Q: What is the target?

A: It is a Myb-like domain-containing protein from Kwoniella, possibly just one domain of it.

Q: Its sequence is: MKRSLSDSPTPPPSTPKKSKAKNSAAQPATPTTTGSTWTNERKAVLARICIETAYKNMDWDKLAAETGMTEAQCKNQLTPGRNNLRKTVLDLFGK

The starting minibinder, 93 residues long, is: SLKAKFDPKIRKALREIVEAIKKNGPNYVISQADLDKLYDLALKKMPNDEKIVRDFVLVVRDNQDEMFSKLAAGMSPKAVAEEEISYYVKIMQ

A model of the two together, with the target as the first chain:
């Protein structure tokens, strides 16, 4: 890189470089590397699975009591395909 | 089934709410009178299911921006209302 991501007082973004030498540059598209890192794409998958698992196993009465909202309102915030909390959270990571 | 309990009067009242959203634009707030009318019609059909009825009305209120977005994308008010009922039935089954 791009090892720098500060363009304000201490800018730069990062890209390391190319990892090892590059005689295999044609393979850098290899999406997986040894010791994969937490990309935003991977974080979005983790968050999605957490939301899906929580929805499936949710104690809706407890959630409703603690939020002060109804069970239906809580479900509405966590279902896919709506402009809701689930979408807001996943949009933070899926970009 | 729950879906069958949403009779034509309830569907018409919801469609009228959706029509008001379309007419008044993205900053419109559904009137409490319209929400109360929807509640009363639904409770009359489902008198032993007050929680289901109240939850439906609250979800409709909370989804106003979603319904406006679908209207802006070209869906008819009737189609938006029907989709909202189908959605509510799905999340409550």
């Amino acid at each position: 890189m791009k090892r720098s991501l500060s363009d304000s007082p201490t800018p730069p973004p990062s890209t390391p470089k190319k990892s090892k030498a590059k005689n295999s540059a044609a393979q850098p598209a290899t999406p997986t590397t040894t010791g994969s890192t937490w990309t935003n794409e991977r974080k979005a998958v983790l968050a999605r699975i957490c939301i899906e698992t929580a929805y499936k196993n949710m104690d809706w009465d407890k959630l409703a009591a603690e939020t002060g909202m109804t069970e239906a309102q809580c479900k509405n915030q966590l279902t896919p395909g709506r402009n809701n909390l689930r979408k807001t959270v996943l949009d933070l990571f899926g970009k | 089934s729950l879906k069958a309990k949403f009779d034509p009067k309830i569907r018409k009242a919801l469609r009228e709410i959706v029509e008001a959203i379309k007419k008044n634009g993205p900053n419109y707030v559904i009137s409490q009178a319209d929400l109360d009318k929807l509640y009363d019609l639904a409770l009359k059909k489902m008198p032993n299911d007050e929680k289901i009825v109240r939850d439906f009305v609250l979800v409709v209120r909370d989804n106003q921006d979603e319904m406006f977005s679908k209207l802006a994308a070209g869906m008819s008010p009737k189609a938006v209302a029907e989709e909202e009922i189908s959605y509510y039935v799905k999340i409550m089954q």

Where do they meet?

A: Binder helices 3 and 4 cover a helical stretch of the target, including A72, Q73, K75 and N76, and its loop residues T70, T79, R82 and N83. Structures and outcomes alike are computed, with no experiment to confirm them. Each design is built on and compared with the best so far, the incumbent.

Q: Binder E66 lies against target R82 and hydrogen-bonds to the backbone of N83. What does E66->Y do?

A: The modelled interface improves, making this the incumbent. The tyrosine gives up the hydrogen bond but stays against target R82, which now also touches binder N63 and is no longer near binder K70. An aromatic ring suits arginine's flat charged group, and separating two positive charges probably helps.

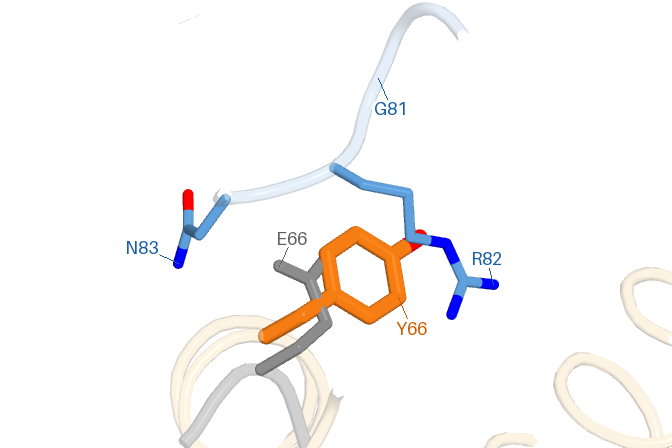
E66->Y beside target G81, R82 and N83, with the old side chain gray, the new one orange and target residues blue. In every panel, a dashed line is a polar contact in that particular model; the text goes by what most predictions agree on, which may be fewer bonds.

Q: What about V29->K with I91->L? Loop residue V29 has no lasting target contact, while I91 touches target K75 and makes a backbone hydrogen bond with it.

A: The pair ranks about the same, so the incumbent stays. K29 remains off the interface. L91 spreads across target A72, K75 and N76 without the hydrogen bond, perhaps an even trade.

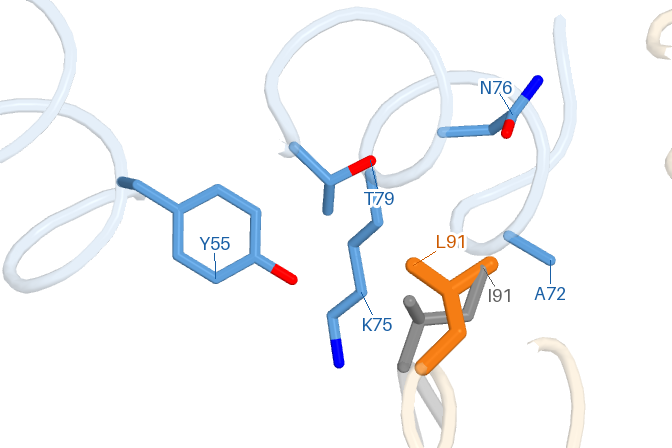
I91->L among target A72, K75 and N76.

Q: Binder R61 grazes target Q73, and Y66 rests on target R82. How do R61->K and Y66->E fare?

A: They are disfavored by the calculation and dropped. K61 holds no contact. E66 hydrogen-bonds to target N83, but target R82 loses its packing with binder N63 and again neighbors binder K70. Undoing the earlier tyrosine gain is the likely cost.

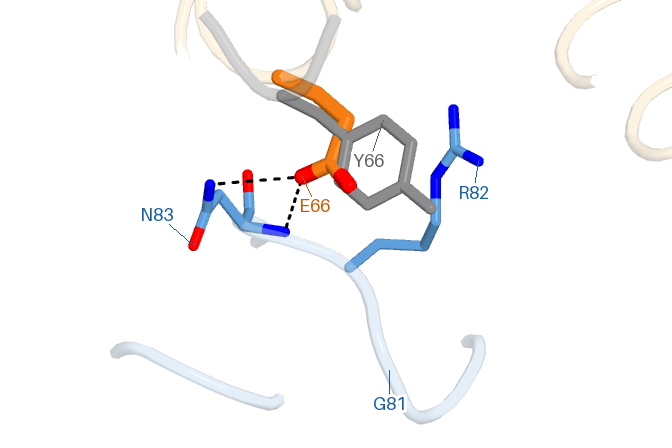
Y66->E beside target G81, R82 and N83.

Q: And M67->I with I91->L? M67 does not engage the target, and I91 sits on target K75.

A: This design is superior by the score and becomes the incumbent. I67 makes no lasting contact, while L91 reaches target A72, K75 and N76, this time keeping the backbone bond. Broader packing with that bond intact may explain the gain, though neither mutation earns the credit alone.

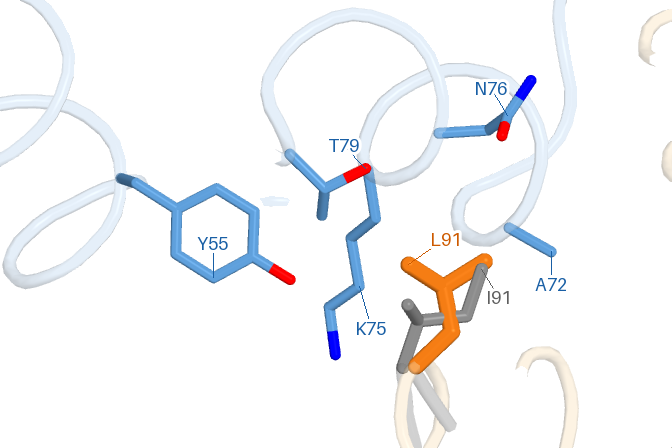
I91->L with target A72, K75 and N76.

Q: What follows from Y66->M and L91->I, where Y66 covers target R82 and L91 spans target A72, K75 and N76?

A: The modelled interface deteriorates sharply. M66 still touches target R82, but binder K70 is close to that arginine again, and I91 reaches only target K75. Losing the ring and narrowing the packing could both contribute.

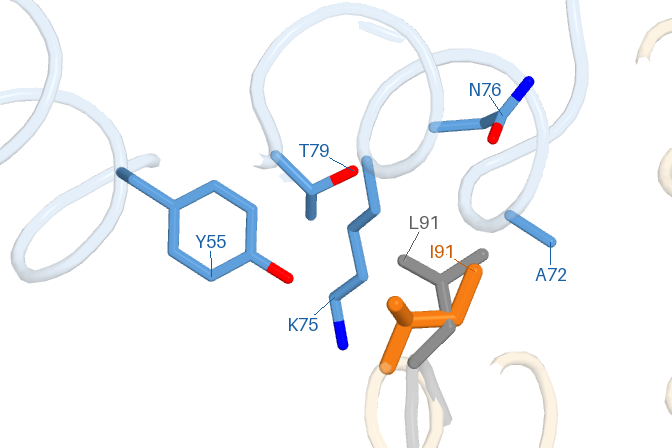
L91->I near target A72, K75 and N76.

Q: Binder E50, in helix 3, has no stable target partner. What does E50->P do?

A: It is predicted to be harmless, without a gain, and is not kept. The proline also stays off the target. Proline often disrupts helices, but this position apparently tolerates it.

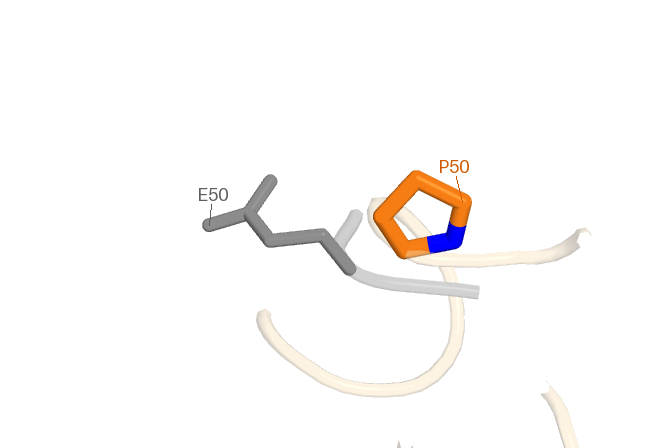
E50->P, with no target residue close enough to draw.

Q: How about K3->A, A20->I, V59->L and R61->I together? K3 and A20 are off the interface, V59 touches target A72, and R61 brushes target Q73.

A: The calculation favors the set, and all four enter the incumbent. L59 lies against target N76 instead, and binder Y88 picks up target A72. The other three new residues hold no contact. Repacking may be the benefit, but no mutation is isolated.

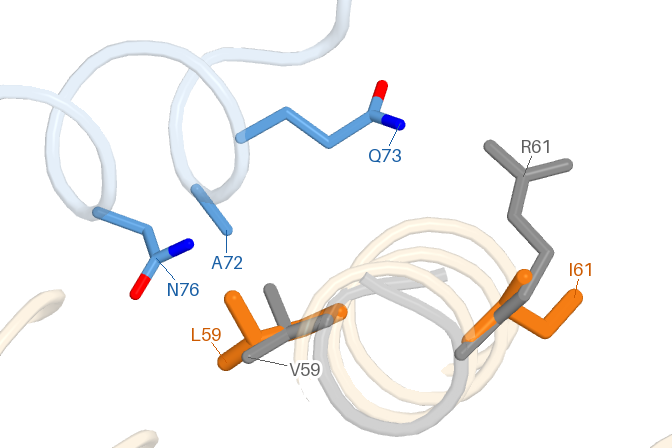
V59->L and R61->I by target A72, Q73 and N76.

Q: Binder D55 hydrogen-bonds to target T70 and touches A72, while binder D62 hydrogen-bonds to target Q73. What happens with D55->N and D62->Y?

A: The design ranks far worse, and the binder cannot be placed reliably, so its new contacts are unknown. Short carboxylates may suit these hydrogen-bond donors, though either mutation could be responsible.

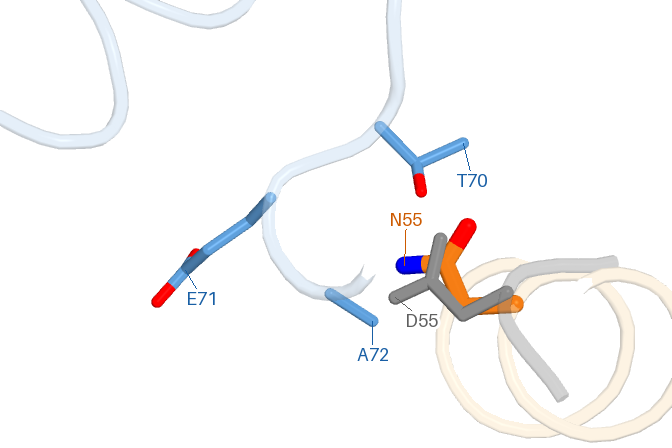
D55->N near target T70, E71 and A72.

Q: Take R54->Q, L59->Y, E83->R and Y87->E. Binder R54 and E83 skim target T70 and R82, respectively, and L59 meets target N76. Y87 hydrogen-bonds to target N76 and T79 and leans on R82.

A: Together they are predicted to be very harmful, leaving no trustworthy arrangement of the complex. Removing the well-connected Y87 or crowding position 59 are plausible causes that this design cannot separate.

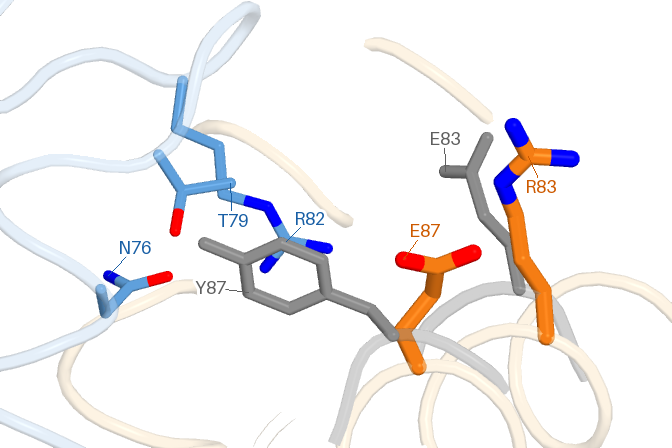
Y87->E and E83->R with target N76, T79 and R82.

Q: What of Y87->H and L91->E? Y87 links target N76, T79 and R82, while L91 lies on target K75 and N76.

A: The result is far inferior by the score. H87 hydrogen-bonds to target N76 and R82 but only touches T79. E91 stays against target K75, trading that backbone bond for one to N76's backbone. Binder L59 gains target A72, but binder N63 loses its packing on target R82, and binder D65 its bond to target N83. The replacements seem to unsettle the wider network.

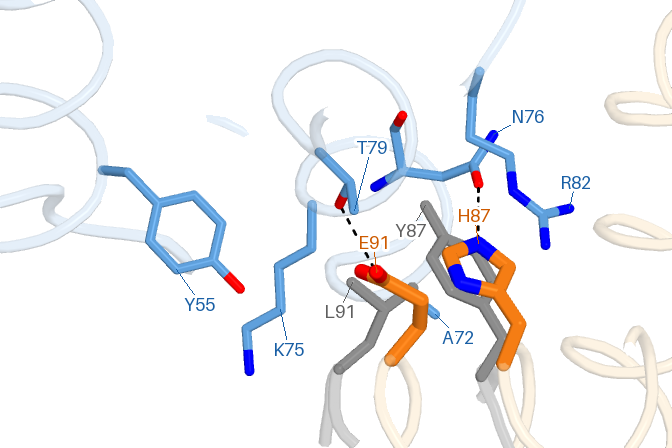
Y87->H and L91->E amid target K75, N76, T79 and R82.

Q: And L91->I with M92->Y? L91 has its backbone bond to target K75, and M92 rests against target E71 and A72.

A: This pair ranks worse. I91 touches target A72, K75 and N76 but lacks the bond. Y92 keeps only target A72, which binder Y88 loses. A rigid ring may fit here less well than flexible methionine, though the isoleucine could share the blame.

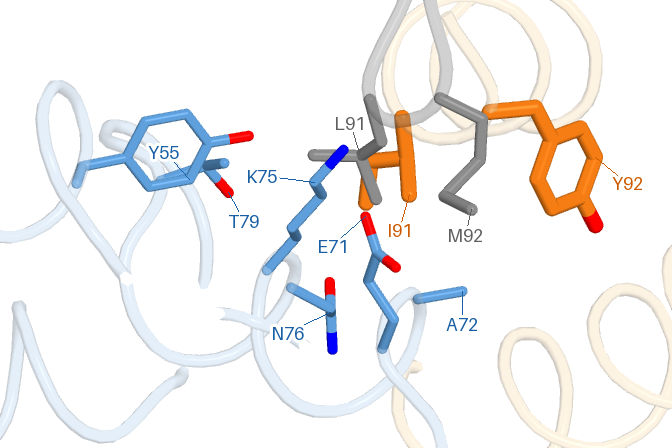
L91->I and M92->Y beside target E71, A72, K75 and N76.

Q: Binder D40, in helix 2, is off the interface, and L59 touches target N76. What do D40->A and L59->V give?

A: The modelled interface improves, and both are carried forward. A40 makes no contact, whereas V59 nestles against target A72, Q73 and N76. Binder N63 loses a hydrogen bond to target R82. Valine may fit more snugly, so the earlier gain need not have come from leucine, but D40->A could also matter.

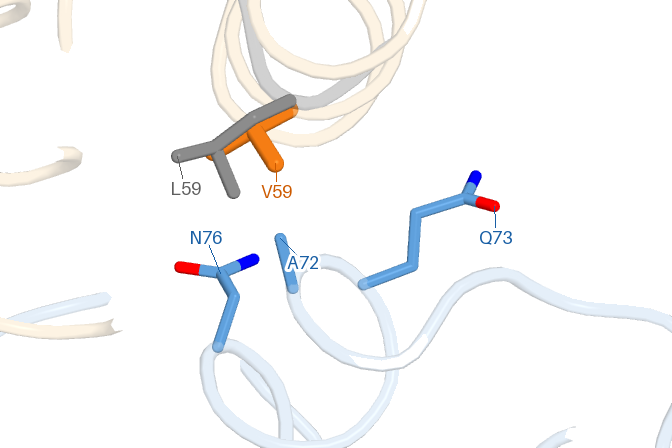
L59->V by target A72, Q73 and N76.

Q: With V59 in that niche and Y88 on target A72, how do V59->K and Y88->F turn out?

A: They are strongly disfavored by the calculation, which finds no dependable placement for the binder. A long, charged lysine in a close-packed spot is a likely problem, although the lost tyrosine hydroxyl may count too.

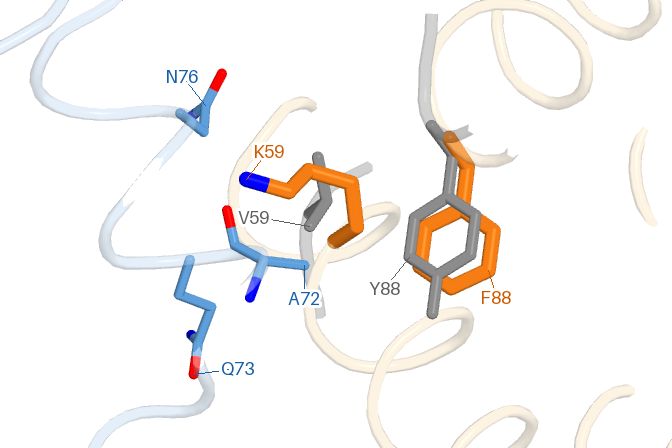
V59->K and Y88->F laid onto the earlier design's pose, with target A72, Q73 and N76.

Q: Binder D55 hydrogen-bonds to target T70, and Y66 lies on target R82. What about D55->E with Y66->H?

A: The design is inferior by the score. Both residues still touch their partners, but E55 lacks the hydrogen bond. Glutamate's extra length may spoil the geometry, and histidine offers the arginine a smaller ring.

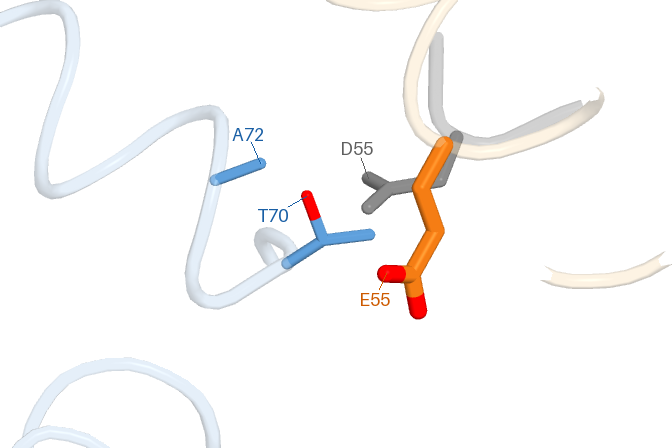
D55->E near target T70 and A72.

Q: What does Y66->L alone do at that contact with target R82?

A: The modelled interface deteriorates greatly. L66 still touches the arginine, but binder K70 is near it again, and binder L91 gains target A72 while losing its backbone bond to K75. Hydrophobicity alone seems insufficient. A preference for a large aromatic ring fits the glutamate, methionine and histidine designs too.

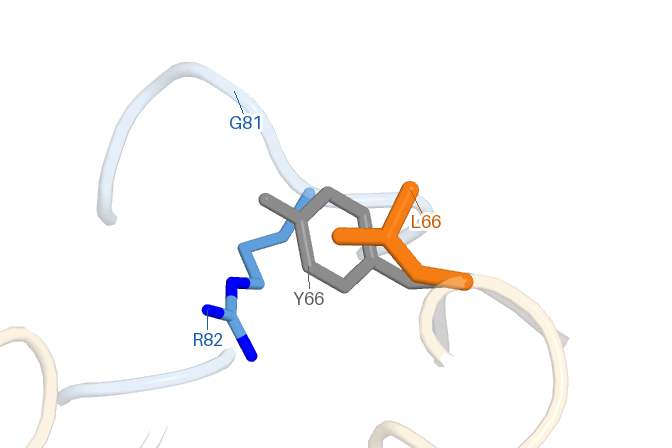
Y66->L beside target G81 and R82.

Q: Consider V59->I, Y87->L, L91->I and M92->F. Between them, V59, L91 and M92 cover target E71, A72, Q73, K75 and N76, while Y87 bonds to target N76 and T79.

A: The combination ranks far worse, with no credible pose to inspect. Leucine cannot make the tyrosine's side-chain hydrogen bonds, and the other changes of shape may add to the damage.

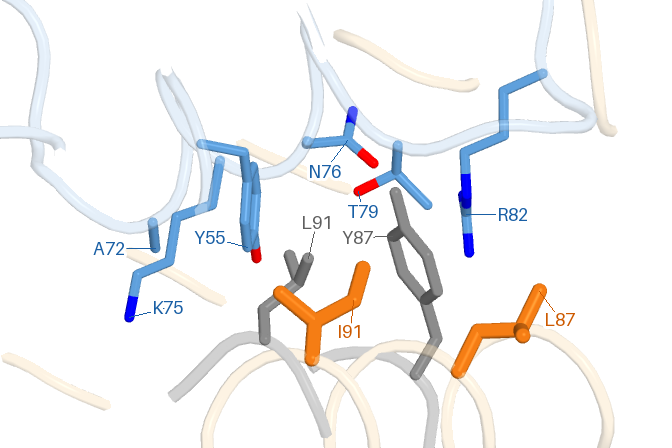
Y87->L and L91->I among target K75, N76, T79 and R82.

Q: Binder N63 hydrogen-bonds to target N76 and touches R82. How does N63->E fare?

A: It is predicted to be harmful. E63 forms a salt bridge with target R82 and still touches N76, but the hydrogen bond is gone. The new charge pair apparently fails to make up for the neutral amide.

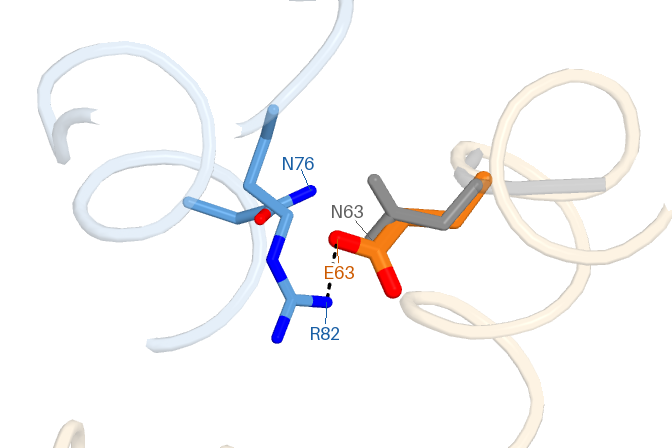
N63->E with target N76 and R82.

Q: And N63->D at that same spot, with M92->L, where methionine meets target E71 and A72?

A: The calculation heavily disfavors them. D63 keeps the bond to target N76 and adds a salt bridge to R82, while L92 only grazes target A72. Lost packing may be the cost, or partly burying a charge at position 63, or both.

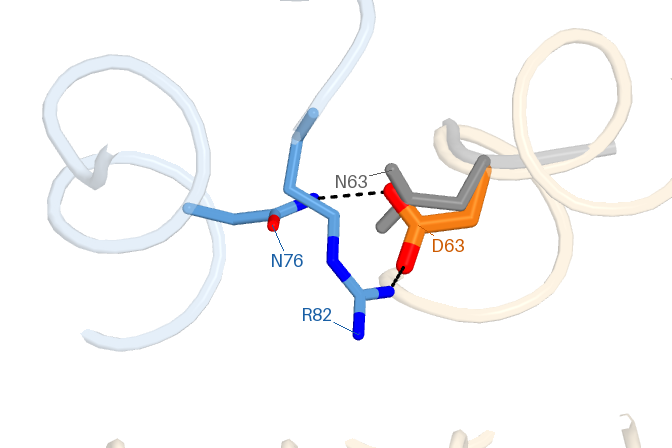
N63->D with target N76 and R82.

Q: Which design is best overall?

A: The incumbent carrying K3->A, A20->I, D40->A, R61->I, E66->Y, M67->I and I91->L, with position 59 back at valine. It ranks far better than the start, and its interface is predicted with confidence.

Its sequence is: SLAAKFDPKIRKALREIVEIIKKNGPNYVISQADLDKLYALALKKMPNDEKIVRDFVLVVIDNQDYIFSKLAAGMSPKAVAEEEISYYVKLMQ

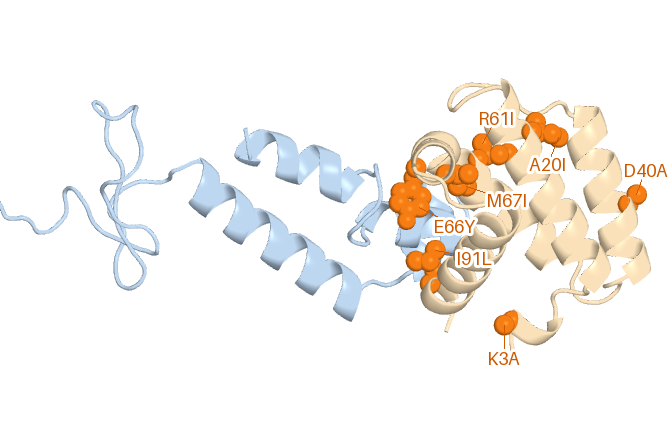
The whole final complex, target pale blue and binder pale orange, with side chains that differ from the start as orange spheres.

Q: What does this target want from a binder?

A: The predictions favor surrounding target R82 with a tyrosine at binder position 66 and a neutral asparagine at 63, both supported by single mutations. Binder E84 supplies a salt bridge there, and Y87 ties that loop to target N76. Along the target helix, they favor compact V59, L91 with its backbone bond, and flexible M92, alongside binder L58 and Y88. Short aspartates at binder 55, 62 and 65 hydrogen-bond to target T70, Q73 and N83, respectively. These other preferences rest on combined mutations or contacts alone, so they are less certain.

The predictions argue against giving up the ring at 66 or placing an acid at 63, even for a salt bridge. More tentatively, they disfavor charge or aromatic bulk at 59 and replacing binder D55, Y87 or M92.